Q: The target is methylated-DNA--protein-cysteine methyltransferase from Alcaligenes: MFAYVGLRTACFDTPLGAMRLLVDAQGALLRLDFEEETVHGLTPEQLAGLIPEPALAEPVQTQLDAYFAGKLQQFDLPFSLQGTEFQQQVWQALLTIPYGQTWTYGQMAEHLGRPKAVRAVGQACGLNPISIIVPCHRVQGANGMLTGFSSGLHRKASLLDFERRVHLTGTGDIQASMPAQLDLF

The starting design is a 69-residue minibinder: QEPYYFYFVEKDEDGYPIVHRIEAEQLTDEHFYRLFLRMLENAPGASEEELELMREQFLEQYEELRRRQ

Co-folded model of the target and the binder:
Amino acid sequence: MFAYVGLRTACFDTPLGAMRLLVDAQGALLRLDFEEETVHGLTPEQLAGLIPEPALAEPVQTQLDAYFAGKLQQFDLPFSLQGTEFQQQVWQALLTIPYGQTWTYGQMAEHLGRPKAVRAVGQACGLNPISIIVPCHRVQGANGMLTGFSSGLHRKASLLDFERRVHLTGTGDIQASMPAQLDLF
Amino acid sequence: QEPYYFYFVEKDEDGYPIVHRIEAEQLTDEHFYRLFLRMLENAPGASEEELELMREQFLEQYEELRRRQ
């Protein structure tokens, strides 16, 4: 049977776009992502099997609103990470990256005691089911390059710029967080 | 319609990320080569695995740009 059939769902707006959550029977987040990514990640049968429950949005939206206002740096929401043992280790390691900072994929691999698993770490980061709360935006290539699926890079860049501003100054505006154009030559 | 951007991070003196963007459609192949070299200079001591991943990811973005042209 489908993994998402019978799961409860809600949708809500954020400054970076509409997001959708999926929860288990206990109300723990199983997935949180931008609406277009959720739709692309599920089959039509899985989508049709979701049970709308708009009230689920309030506690998640409340914390995300505070995060985007620069007033919350650590989330306190129940979630359950569903994946391989390795994927779960990577996602747990992401949670240890401090607000406003980044690690490289290589630093992640070393932290996990698997210094040669850089590519596998990158793949697991890309499969993060709970955007923002599990902070895969805080990982970068060793050369500084931001990478990943194309629909996420502008958001990843905005989140990093925003978090740095909030960390350094105590305030920020996510909608004004646009990385500066670099003059290479 | 939208410009295609590369994004990358350079750390400040205290180790915090400064995010940059580059409008990629204005770059020649020589500019891409120079960008790659600059990015390599930002990765001193990167492992062989990290360098390989870096090259692959950079090539993927270069190929995406050429598909838009």

Where do they meet?

A: The binder's strand 1 pairs with the backbone of target Gly144 and Leu146, and strand 2 with Ala180 and Leu182 in the target's tail. Helix 1 also meets that tail, while helix 2 reaches target Tyr105, Arg119 and Met145. All structures and binding effects here are computed, not measured.

Q: What does phenylalanine in place of binder Tyr4 do?

A: Predicted binding is about the same. Neither ring makes steady contact with the target from this loop, and the starting design stays.

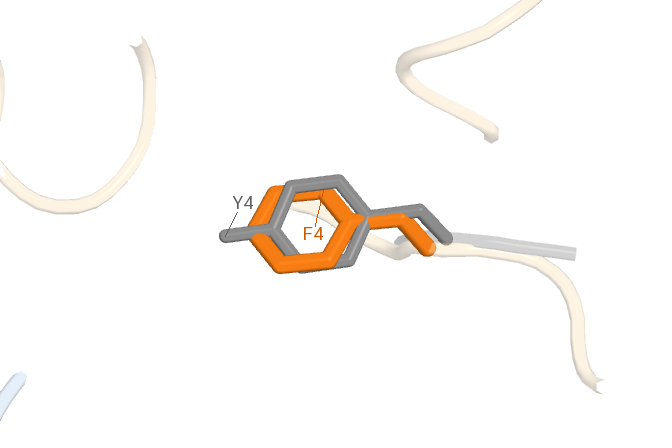
Phenylalanine in place of Tyr4, with the old side chain gray and the new orange; target residues, blue in close-ups, are too distant to appear. These views use one predicted model apiece and draw its polar contacts as dashes; only those that persist from model to model count as bonds in the text.

Q: And isoleucine in place of binder Arg21?

A: That mutant underperforms badly in silico and is dropped. On strand 2, arginine lies against target Met178 and Pro179 and hydrogen-bonds to the Pro179 backbone. Isoleucine's side chain cannot form that bond, but the mutant has no reliable placement, so the cause is uncertain.

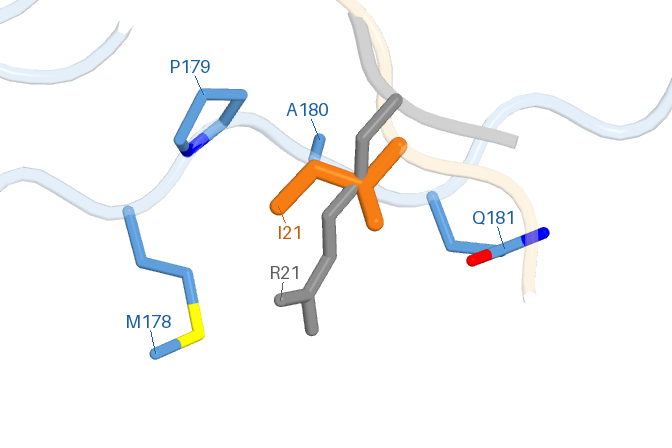
Isoleucine in place of Arg21, overlaid on the earlier pose beside target Met178 through Gln181.

Q: What about aspartate in place of binder Glu52, with phenylalanine in place of Glu56?

A: The prediction hardly moves, so neither is kept. Both helix 2 glutamates form salt bridges with target Arg119. The shorter aspartate only grazes it, while phenylalanine rests against it, perhaps offsetting the lost charge pairing.

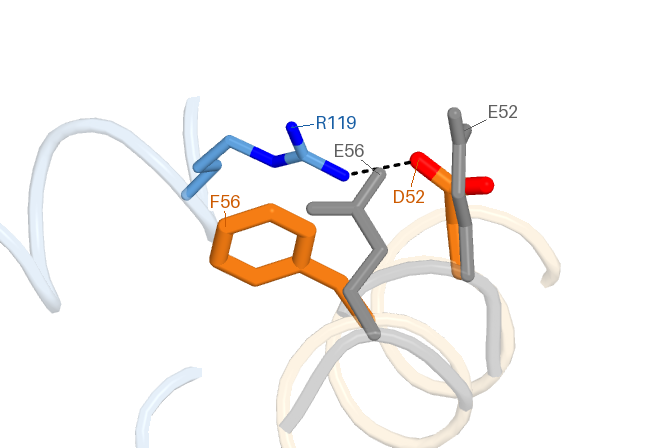
Aspartate in place of Glu52 and phenylalanine in place of Glu56, with target Arg119.

Q: How does histidine fare in place of both binder Phe8 and Glu50?

A: Predicted binding is far weaker, and the starting design stands. Phe8 on strand 1 touches target Gly144. Glu50 on helix 2 hydrogen-bonds to target Thr104 and the Gly106 backbone, an arrangement histidine may not reproduce. The mutant's position is uncertain, and neither substitution can be blamed alone.

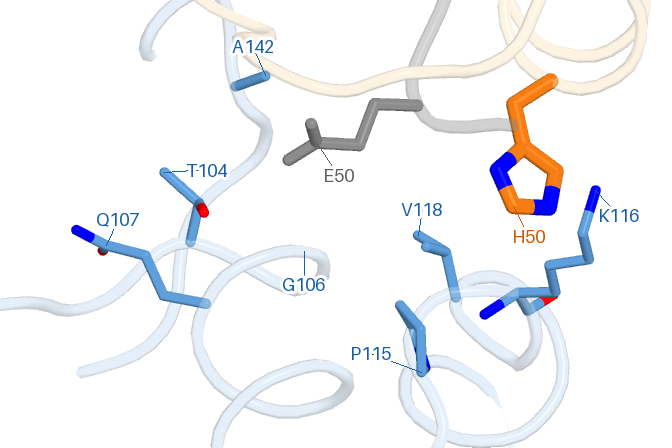
Histidine in place of Glu50, overlaid on the earlier pose near target Thr104, Gly106, Val118 and Ala142.

Q: And glutamate in place of binder His31, with tyrosine in place of Arg38?

A: This helix 1 mutant outperforms the start in silico and becomes the best design so far. Position 31 still touches target Phe185, while position 38 shifts from target Leu182 to Leu184. Binder Leu27 gains contact with Phe185, and binder Ile22 loses its packing against Leu184. An aromatic ring may suit this hydrophobic tail, though the credit belongs to the pair.

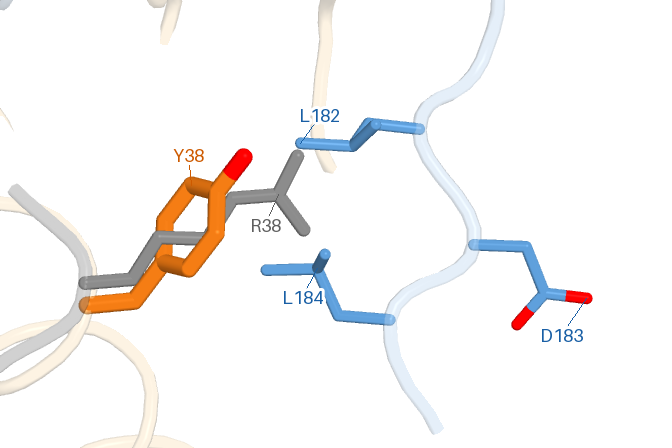
Tyrosine in place of Arg38, with target Leu182, Asp183 and Leu184.

Q: On that design, what about isoleucine in place of binder Arg21, with histidine in place of Met54?

A: It is predicted to bind more weakly and is set aside. Ile21 keeps the backbone pairing with the tail but trades target Met178 for Gln181. On helix 2, His54 gains a hydrogen bond to target Asn143 and loses target Ala142. Other losses may contribute: binder Met39 leaves Asn143, binder Leu53 leaves target Tyr105, and binder Gln57 loses its hydrogen bond to target Thr147.

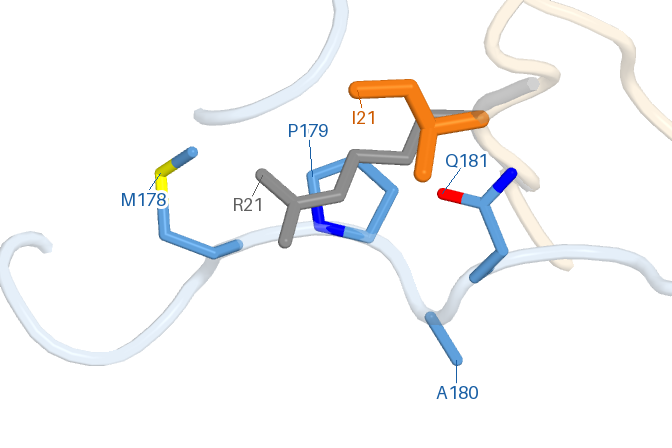
Isoleucine in place of Arg21, with target Met178 through Gln181.

Q: What happens with methionine in place of binder Leu27 and aspartate in place of Glu49?

A: The mutant is about level with the best design so far in silico, and is not adopted. Loop residue 27 lets go of target Phe185. On helix 2, Asp49 keeps target Val118 but loses the salt bridge to target Lys116, and binder Glu50 loses its bond to target Thr104. These contacts appear dispensable here.

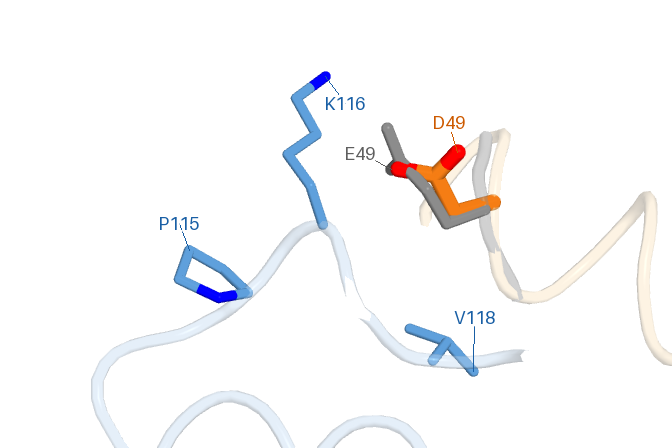
Aspartate in place of Glu49, with target Pro115, Lys116 and Val118.

Q: And lysine in place of binder Gln57?

A: Binding is predicted to be tighter, so Lys57 joins Glu31 and Tyr38 in the best design so far. Glutamine on helix 2 hydrogen-bonds to target Thr147. Lysine gives up that bond but lies against both Thr147 and target Met145, suggesting that its long hydrocarbon stem is worth more here.

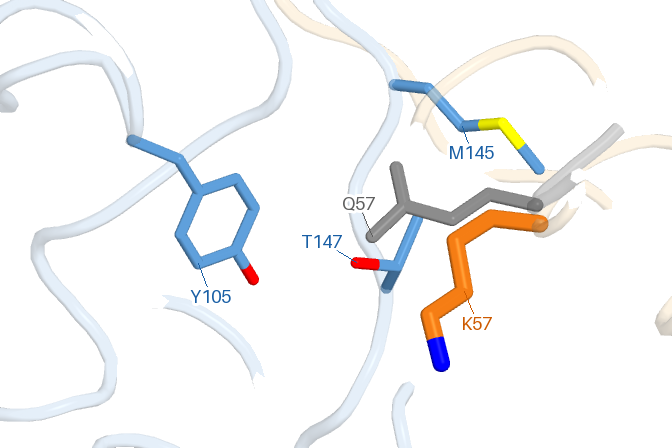
Lysine in place of Gln57, with target Tyr105, Met145 and Thr147.

Q: What does proline in place of binder Glu23 do?

A: It underperforms by a wide margin in silico, so Glu23 stays. Glutamate only brushes target Gln181, and proline makes no lasting contact. However, binder Arg21 loses its bond to the target Pro179 backbone, and binder Pro17 leaves target Gly100 and Gln101. Proline restricts the backbone and lacks an amide hydrogen, so it may distort strand 2.

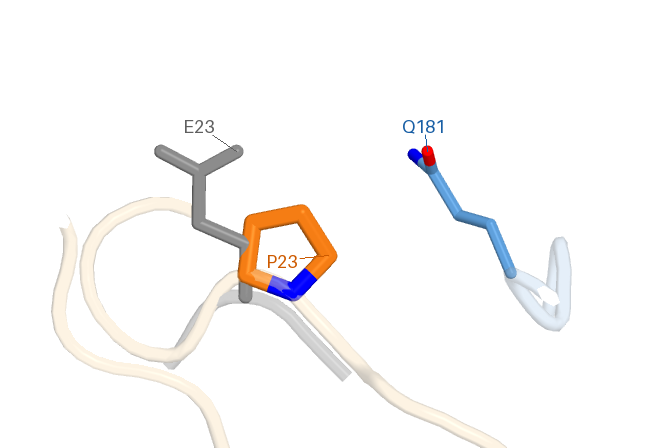
Proline in place of Glu23, with target Gln181.

Q: How about tyrosine in place of binder His20?

A: Modelled binding is essentially unchanged, and histidine remains. Both rings touch target Leu182 from strand 2. Tyrosine also reaches target Ala180, with no evident benefit.

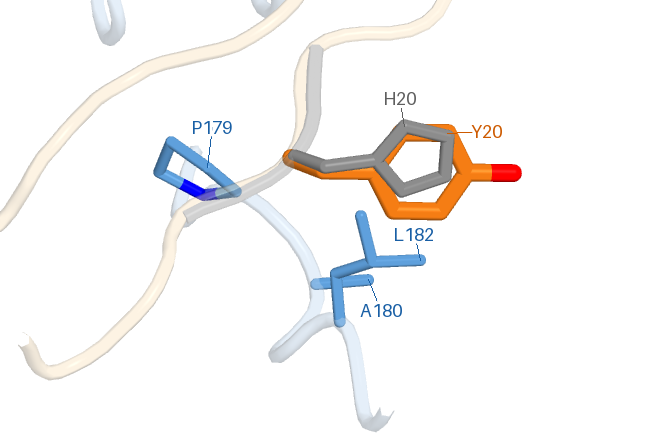
Tyrosine in place of His20, with target Pro179, Ala180 and Leu182.

Q: And aspartate in place of binder Tyr16?

A: Weaker binding is predicted, so tyrosine stays. From strand 2 it covers target Gly100, Gln101, Arg164 and His167, hydrogen-bonding to Gln101 and His167. Aspartate scarcely reaches this patch, probably being too short, and binder Lys57 also loses target Met145.

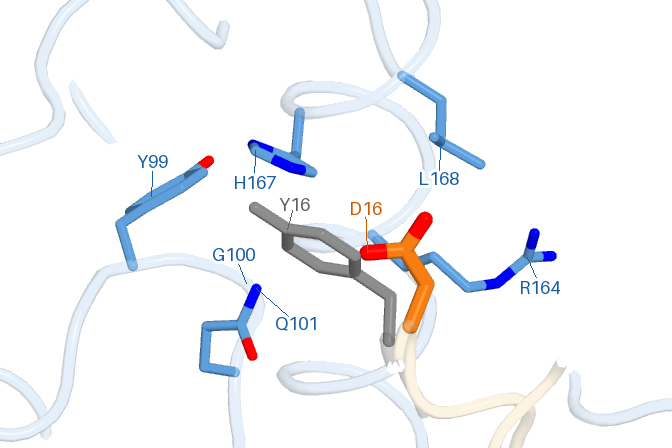
Aspartate in place of Tyr16, with target Gly100, Gln101, Arg164 and His167.

Q: What about tryptophan in place of binder Leu27?

A: This mutant greatly underperforms the best design so far in silico and is discarded. Either side chain touches target Phe185, though binder Asn42 loses target Asn143. The bulky ring might shift neighboring helix 1, but the contacts do not explain so large a drop.

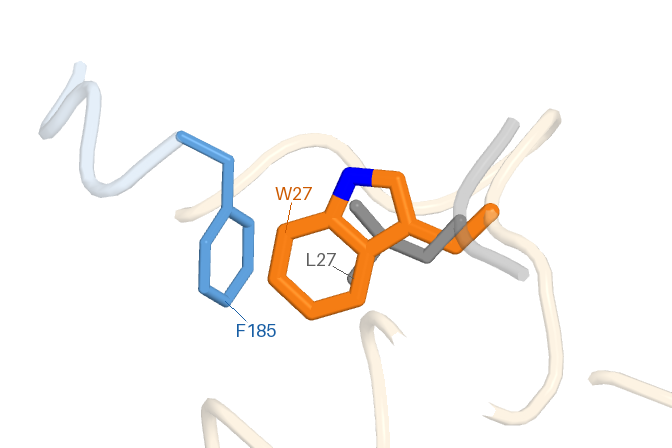
Tryptophan in place of Leu27, with target Phe185.

Q: And leucine in place of binder Pro17, with phenylalanine in place of Arg21?

A: The mutant is predicted to bind much more weakly, and neither substitution is kept. Leu17 loses target Gly100 but adds Leu160 and Arg164. Phe21 retains the strand pairing but lacks arginine's bond to the target Pro179 backbone. Binder Tyr16 shifts from target Gly100 and Gln101 toward Leu168, while binder Val19 gains target Asp161 and Ala180. The new contacts apparently cannot replace the old, and either substitution could be responsible.

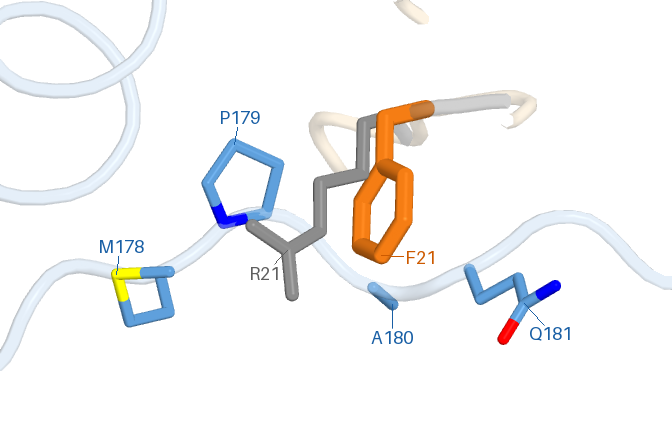
Phenylalanine in place of Arg21, with target Met178 through Gln181.

Q: How does arginine do in place of both binder Glu31 and Tyr38?

A: It underperforms in silico, so Glu31 and Tyr38 stay. The arginines still touch target Phe185 and Leu184, respectively, while binder Asn42 loses target Asn143. Added positive charge around binder Arg34 may unsettle helix 1, but the two effects cannot be separated.

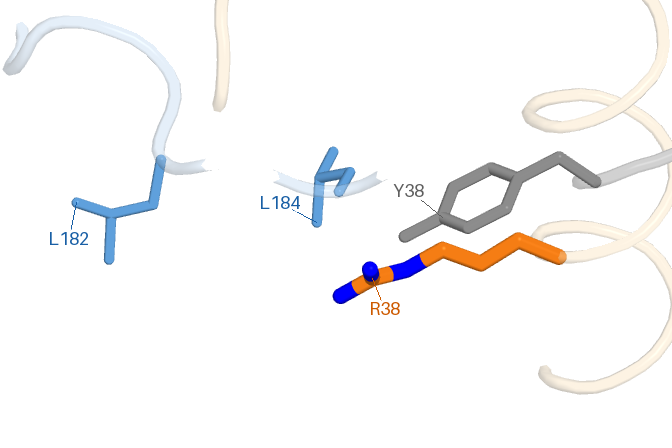
Arginine in place of Tyr38, with target Leu182 and Leu184.

Q: What about tyrosine in place of binder Ile22, with lysine in place of Arg34?

A: Predicted binding weakens sharply, and the pair is dropped. Isoleucine only skims target Gln181, Leu182 and Leu184, whereas tyrosine presses against them and hydrogen-bonds to the Leu182 backbone. Lys34, like arginine, touches target Phe185. Binder Arg21 loses its backbone pairing with Leu182, and binder Asn42 loses target Asn143. Disturbed strand pairing is a plausible cause, though neither substitution is isolated.

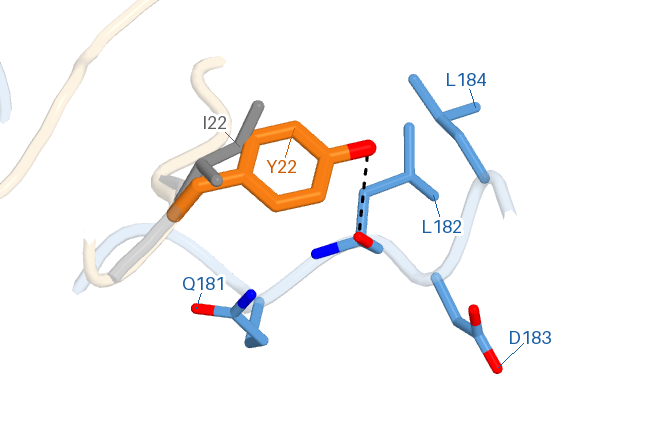
Tyrosine in place of Ile22, with target Gln181 through Leu184.

Q: Which design is best overall?

A: The binder with glutamate in place of His31, tyrosine in place of Arg38 and lysine in place of Gln57. It outperforms the start in silico, and its interface is confidently predicted.

Its sequence is: QEPYYFYFVEKDEDGYPIVHRIEAEQLTDEEFYRLFLYMLENAPGASEEELELMREKFLEQYEELRRRQ

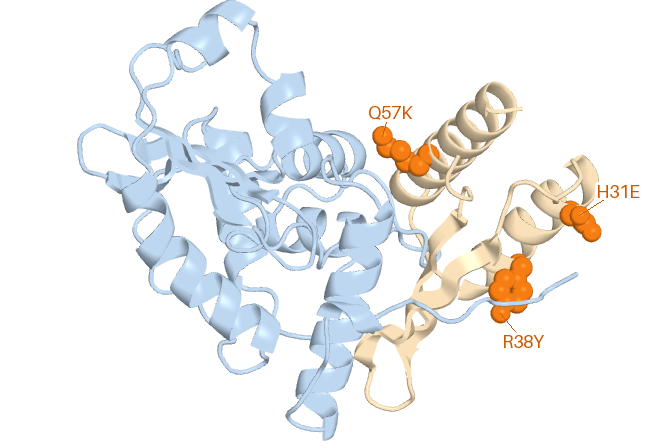
The final complex, with the target pale blue, the binder pale orange and the substituted side chains Glu31, Tyr38 and Lys57 as orange spheres.

Q: What does this target want from a binder?

A: The predictions favor strands that pair with its backbone: binder Tyr7 and Val9 with target Leu146 and Gly144, and binder Arg21 with target Ala180 and Leu182. Among binder side chains, they favor arginine at 21, a hydrogen-bonding aromatic ring at 16, and lysine at 57 reaching target Met145. Binder Glu31 and Tyr38 together suit the tail's Phe185 and Leu184. Binder Glu50 seems worth keeping, although the evidence comes from a double mutant.

The predictions disfavor binder proline at 23, aspartate at 16, tryptophan at 27, and arginines at 31 and 38 together. They also caution against enlarging strand 2 side chains simply to add contacts, since mutants that gain contacts there at best break even in silico.